Nanobody substitutions against a Flavobacterium DKNYY family protein

A tryptophan on one of the target's strands was the landmark of this site, along with a nearby valine-methionine loop and some flanking lysines. The target was a DKNYY family protein, or possibly one domain of it, from an unclassified Flavobacterium. Every structure and outcome here came from computational prediction, and none was measured in a laboratory.

Target sequence: MKYITILVFLFGLNMFAQDSIVMKQSKSVMFSNWYVFYADSTFKHYFQTDDGQMWFGVGNYEDKGRKRILKFKDPDLNFKWIVKAHYESNFERILTRKKSRFKSKDYYHTSRRKFVYFEPVKKQ

Starting nanobody: EVQLVESGGGLVQAGGSLRLSCAASGSTLSDNFNRWYRQAPGKQRELVASIDFNGDTYYVDSVKGRFTISRDNAENTLYLQMNSLKPEDTAVYYCWDFKITEDPEFYWGQGTQVTVSS

Here is the predicted structure of the unmutated complex.
Amino acid sequence: MKYITILVFLFGLNMFAQDSIVMKQSKSVMFSNWYVFYADSTFKHYFQTDDGQMWFGVGNYEDKGRKRILKFKDPDLNFKWIVKAHYESNFERILTRKKSRFKSKDYYHTSRRKFVYFEPVKKQ
Amino acid sequence: EVQLVESGGGLVQAGGSLRLSCAASGSTLSDNFNRWYRQAPGKQRELVASIDFNGDTYYVDSVKGRFTISRDNAENTLYLQMNSLKPEDTAVYYCWDFKITEDPEFYWGQGTQVTVSS
């Protein structure tokens, strides 16, 4: 019992601290648009414009069937690495899982289509 | 540490050609999003061309058909081939490197001057 508890704790801490899934908008070259989903049900969102500015959002997500519901919150503006990012807060997005991809509304009007897709990015 | 070193700028007459190079160290360009930006005197820095990790490209309208962005993965070098140069292409050209990650970082080169005389 004591031995099993130690193993679960060690693996749990290491796995949760490092585990994430990066999902980027497909067929986007002029801009970059991606989510980082963590196992603890938190996420980051980044949108980089063609002029080099970056929009940043954070929040929590909840899975209900095929839907991932994102609830943005106000970011901690003391993050050193995002000093030049613009922040998005206080809204929801809904992503719908389609196999390995998410289907999403085109919140940034990046295409003529109603929907865009996010695909997983290989980690290096 | 990531370093981007541009070269190939210079003085050229209108209608001429130049090829800019951006040699990278500390980053593997083929895994990344790369861009060329330019800044003319008294103007804001603007995007010129972009290439993603799949090799898909984008060009602003003012350079379409004249400029070609490319990448040599073996040499870890980004290029901008500039043909049919015009005086309005006169600017400092900057290389830019960016990786889509959990904690994104992006890097600028020092810039290389391109001057197109009429």

Numbering ran sequentially along each chain and followed no antibody scheme. Initially the binder's CDR3 lay across target Trp34 and its neighbours, while CDR1 and CDR2 met the loop around target Val29. Each variant was built on the best design so far, called the template, and compared with it.

The first variant combined I100V, T101G and E102P in CDR3. Binder Ile100 had rested on target Lys24 and Trp34, and the Thr101 backbone had hydrogen-bonded to Trp34. Binder Glu102 had touched target Val36 and bonded to Ser20 and, through its backbone, Tyr46. The variant ranked worse and was dropped. It had no reliable pose. Adjacent glycine and proline may have disrupted the loop's backbone bonding, though no substitution was isolated.

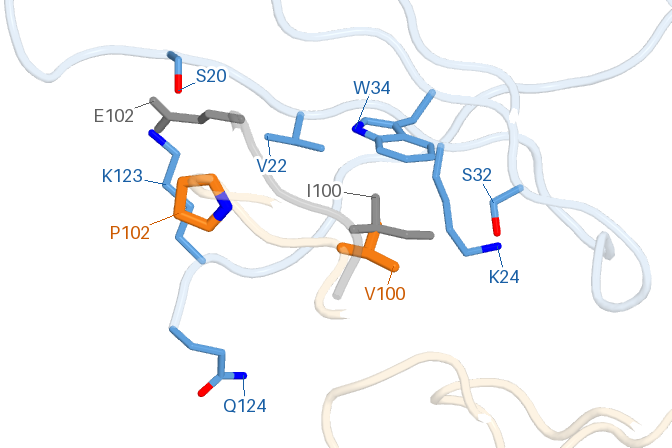
E102P and I100V overlaid on the earlier pose near target Ser20, Lys24 and Trp34, with old side chains gray, new ones orange and target residues blue. Dashes in these pictures mark polar contacts in a single prediction; the text goes by what most predictions agree on, which may be fewer bonds.

Y58E in CDR2 was paired with T101S. Binder Tyr58 had lain against target Val29 and Met30, and Thr101 had met Trp34 through its backbone. The modelled interaction got stronger, and this became the template. Both new residues kept their predecessors' contacts, which left the gain unexplained.

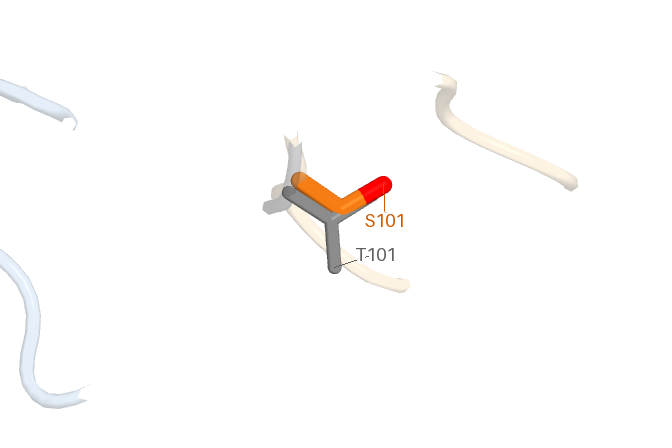
T101S, with no target residue close enough to be drawn.

R35I, D52F and D103M replaced charged binder residues with hydrophobic ones. Arg35 in CDR1 had bonded to the backbone of target Met30 and Thr49, Asp52 in CDR2 had grazed Val29, and Asp103 in CDR3 had formed a salt bridge with Lys44. Far inferior by the score, the variant was discarded. Its placement was uncertain, plausibly because these side chains could supply none of the original polar bonds.

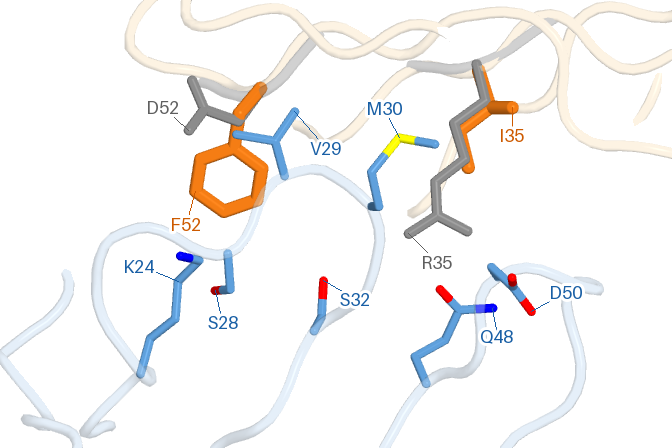
R35I and D52F overlaid on the earlier pose near target Ser28, Val29, Met30 and Asp50.

F53S and F98L removed aromatic rings from CDR2 and CDR3. Binder Phe53 had leaned on target Lys24, and Phe98 on Trp34, Gln48 and Met54. The ranking was essentially unchanged, so the template stayed. Ser53 found no stable partner, while Leu98 kept Trp34 and Met54. Binder Arg35 switched its bonds to target Ser32 and the Val29 backbone, and binder Tyr37 bonded to Gln48, perhaps offsetting the lost packing.

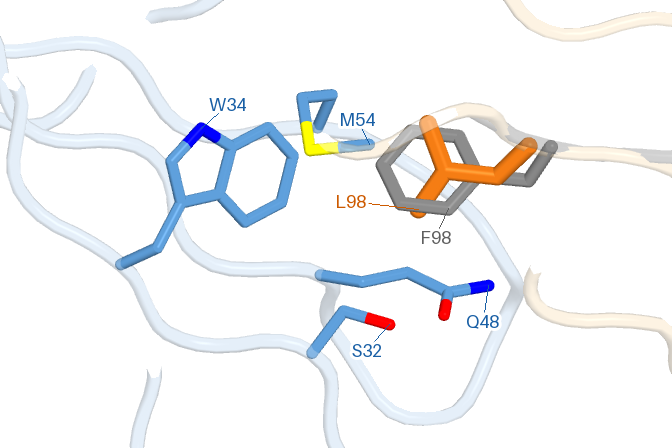
F98L beside target Ser32, Trp34, Gln48 and Met54.

Another variant carried D31E, S101A and F106L. Binder Asp31 in CDR1 had touched target Gln124, the Ser101 backbone had bonded to Trp34, and Phe106 in CDR3 had covered target Met54. These modest changes ranked far worse and were rejected. No dependable pose emerged. Alanine could still make a backbone bond, so the missing ring at 106 was a suspect, but an unconfirmed one.

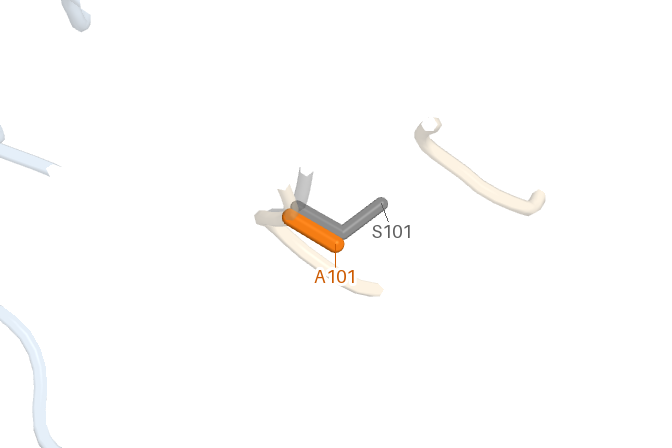
S101A, with no target residue near enough to appear.

D52M was tested alone, at a position where the binder's aspartate had only brushed target Val29. The modelled interaction became far weaker, and Asp52 stayed. The variant could not be placed with confidence. Despite its light contact, this position seemed to need a short polar side chain, either to fit beside the target loop or to shape CDR2.

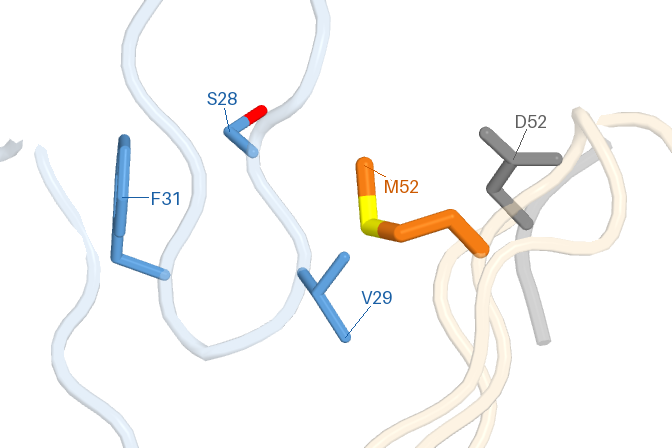
D52M near target Ser28, Val29 and Phe31.

R35Y came with F106I, altering the binder arginine that bonded to the backbone of target Met30 and Thr49 and the phenylalanine on target Met54. The pair ranked far below the template and was set aside. The pose was again unresolved. Tyrosine probably could not copy arginine's flexible reach and hydrogen bonding, though the change at 106 may have contributed.

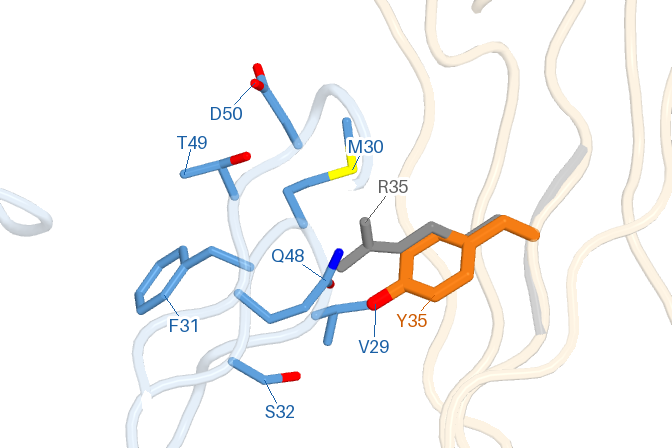
R35Y overlaid on the earlier pose near target Met30, Ser32 and Thr49.

R35S shortened that same arginine, while P104L replaced a CDR3 proline nestled among target Trp34, Tyr46 and Met54. This combination was far inferior by the score and went no further. It lacked a trustworthy pose. Serine was probably too short to reach the target backbone, and leucine gave up proline's compact, rigid ring; either could have been responsible.

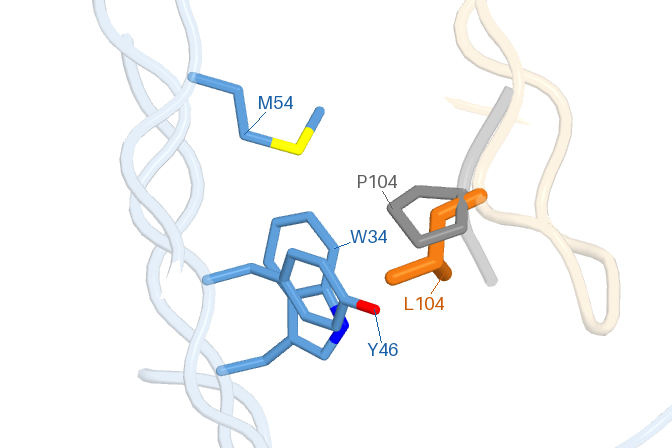
P104L overlaid on the earlier pose among target Trp34, Tyr46 and Met54.

D52N, F53L and F98L were introduced together. Binder Asp52 had skimmed target Val29, Phe53 had met Lys24, and Phe98 had contacted Trp34, Gln48 and Met54. The variant ranked better and took over as template. Asn52 lay against Val29 and bonded to the Ser28 backbone, Leu53 kept Lys24, and Leu98 kept Trp34 and Gln48. Binder Asn54 also gained a bond to Lys24, and binder Phe33 moved from Lys24 to target Ser32. Asparagine's amide, a hydrogen-bond donor of aspartate's size, plausibly helped, but the credit belonged to the set.

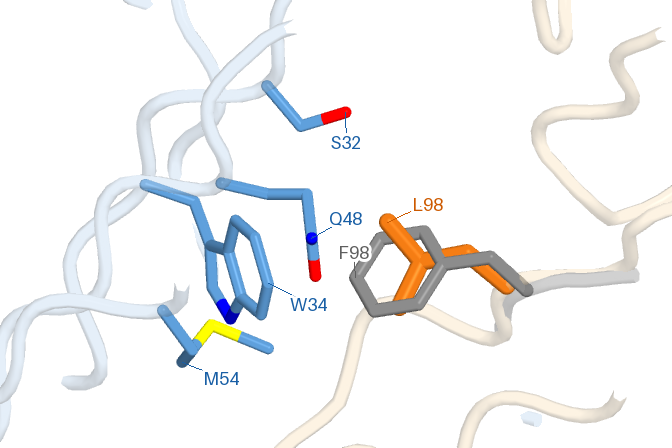
F98L among target Ser32, Trp34, Gln48 and Met54.

N54D put a negative charge on the CDR2 residue that had hydrogen-bonded to target Lys24. The modelled interaction strengthened, and the substitution was carried forward. Asp54 formed a salt bridge with Lys24. That pairing apparently outweighed both the like charge of nearby target Glu119 and the loss of binder Arg35's bond to the Met30 backbone.

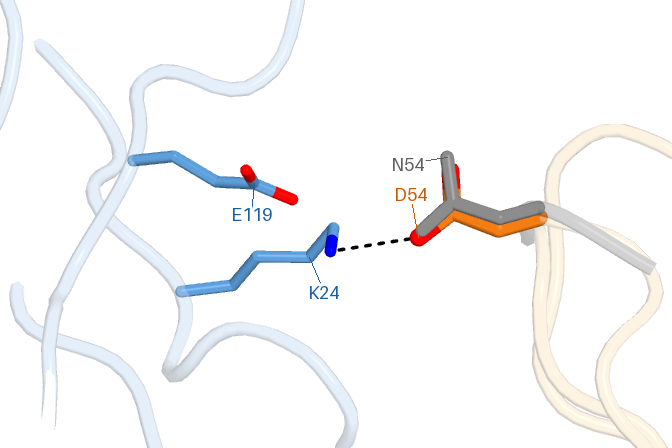
N54D with target Lys24 and Glu119.

D31L, D56Y and F106N spanned all the binder's CDRs. Asp31 and Asp56 had made only glancing contact with target Gln124 and Val29, respectively, while Phe106 had rested on target Met54. The variant ranked far worse and was abandoned. No convincing pose was found. Polar asparagine seemed a poor partner for methionine, although the bulky tyrosine might also have interfered.

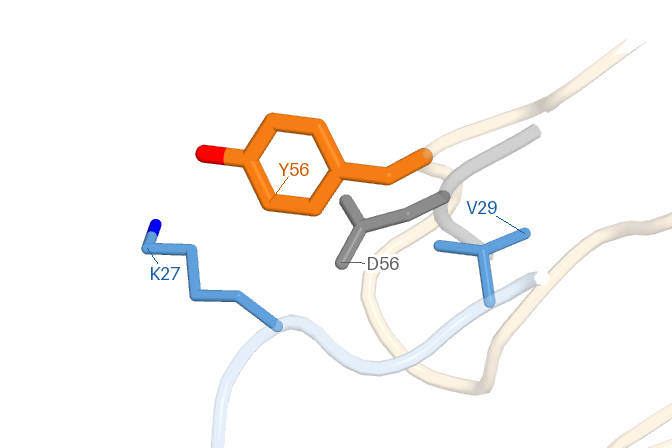
D56Y overlaid on the earlier pose near target Lys27 and Val29.

S50M, D54W and E58I made CDR2 more hydrophobic. Binder Ser50 had bonded to the target Val29 backbone and, like Glu58, touched Val29 and Met30, while Asp54 had paired with Lys24. The modelled interaction weakened sharply, and the template was retained. The pose became uncertain. Removing both the hydrogen bond and the salt bridge while adding bulk was a likely cause.

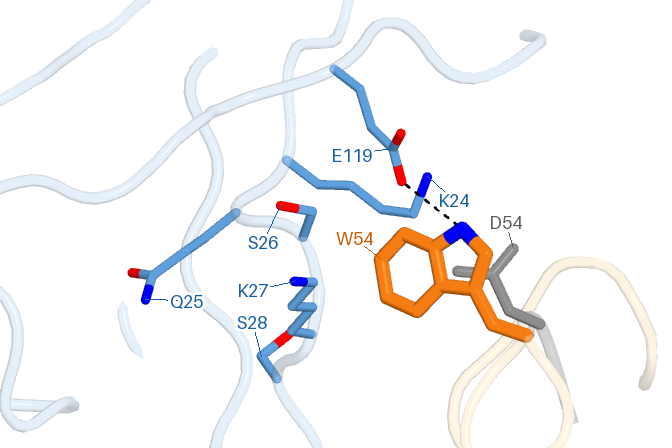
D54W near target Lys24, Lys27 and Glu119.

F33L and D103N changed the CDR1 ring lying on target Ser32 and the CDR3 aspartate paired with target Lys44. The result was inferior by the score and was not kept. Leu33 only brushed Val29 and Ser32, and Asn103 held Lys44 with a neutral hydrogen bond. Looser packing, the lost charge or both could have accounted for the decline.

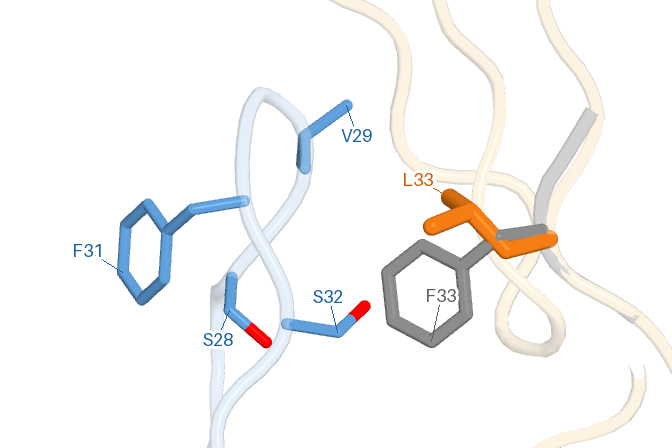
F33L near target Ser28, Val29, Phe31 and Ser32.

L98I swapped in an isomer of the binder leucine that contacted target Trp34 and Gln48. It ranked worse, so leucine remained. Ile98 touched Gln48 and Met54 but lost Trp34, while binder Phe33 picked up Val29. Branching closer to the backbone probably kept isoleucine from the tryptophan, which both leucine and phenylalanine had reached.

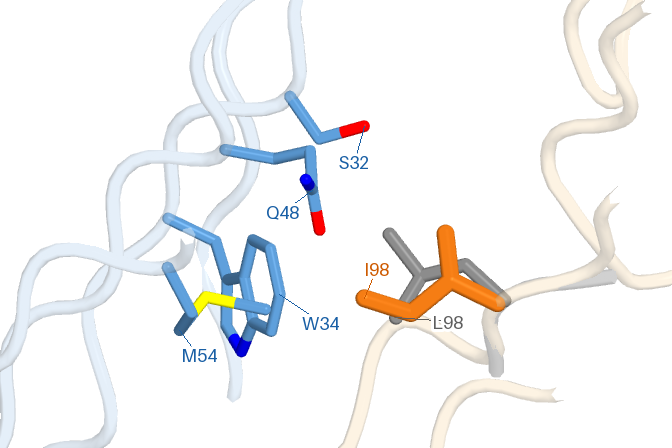
L98I beside target Trp34, Gln48 and Met54.

S50M was then tried by itself, replacing the binder serine that touched target Val29 and Met30 and bonded to the Val29 backbone. The modelled interaction got much weaker, and serine was kept. Met50 still touched both residues but lost the hydrogen bond. Binder Leu47 and Glu58 lost contact with Met30, although Arg35 regained its bond there. The longer side chain probably crowded this patch, and its effect alone could have explained the earlier setback with S50M, D54W and E58I.

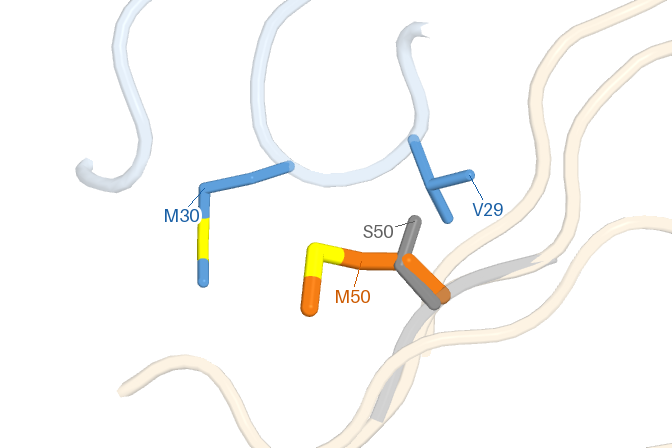
S50M against target Val29 and Met30.

D31A and D56L replaced the binder aspartates that lightly touched target Gln124 and Val29. The ranking held about level, and neither was adopted. Ala31 remained marginal at Gln124, while Leu56 settled against target Lys27. These positions appeared peripheral and fairly tolerant, which strengthened the suspicion that position 106 lay behind the earlier declines involving them.

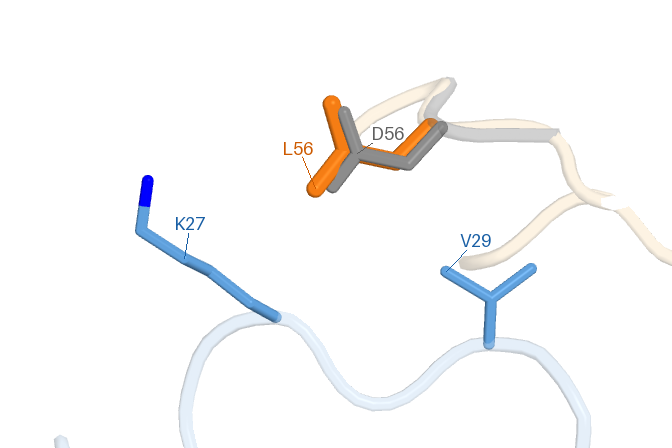
D56L near target Lys27 and Val29.

I100G removed the CDR3 side chain that had rested on target Lys24 and Trp34. The variant ranked worse and was rejected. Gly100 scarcely reached Trp34, binder Asp54 lost its salt bridge to Lys24, and binder Glu102 lost its packing on Tyr38. New contacts from binder Phe33 and Arg35 to the Val29 loop did not make up the difference. Isoleucine may have both covered the tryptophan and positioned the lysine for pairing.

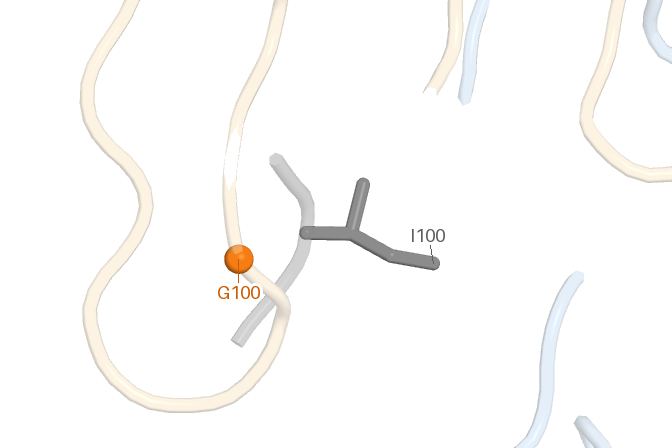
I100G, with the old binder overlaid on the new pose and no target residue close enough to be drawn.

The best design overall carried D52N, F53L, N54D, E58 from Y58E, F98L and T101S. It ranked far better than the start and had a confidently predicted interface.

Final nanobody: EVQLVESGGGLVQAGGSLRLSCAASGSTLSDNFNRWYRQAPGKQRELVASINLDGDTEYVDSVKGRFTISRDNAENTLYLQMNSLKPEDTAVYYCWDLKISEDPEFYWGQGTQVTVSS

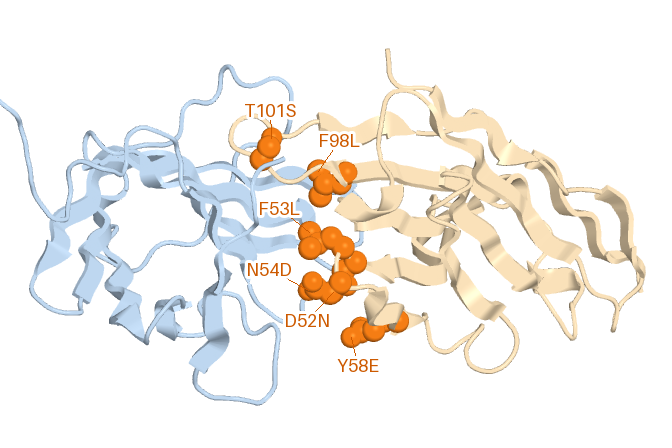
The final complex, with the target pale blue, the binder pale orange and side chains that differ from the start as orange spheres.

Around target Trp34, the predictions favored hydrophobic cover from binder Leu98, Ile100 and Pro104, with Phe106 on target Met54 and Trp96 on Gln48. Binder Ser101 and Glu102 added backbone hydrogen bonds. Shape mattered, since isoleucine at 98 and glycine at 100 each ranked worse alone.

Along the target loop from Ser28 to Met30, the predictions favored small polar binder residues, Ser50 and Asn52, that could bond to its backbone. Methionine at either position was the clearest thing to avoid. At the target's lysines they favored acidic partners: binder Asp54 for Lys24 and, less certainly, Asp103 for Lys44.

The predictions also favored keeping binder Phe33, Arg35, Glu102, Pro104 and Phe106, with the caveat that these were only ever replaced in combinations. Binder positions 31 and 56 had some room for change, though no predicted gain came from them.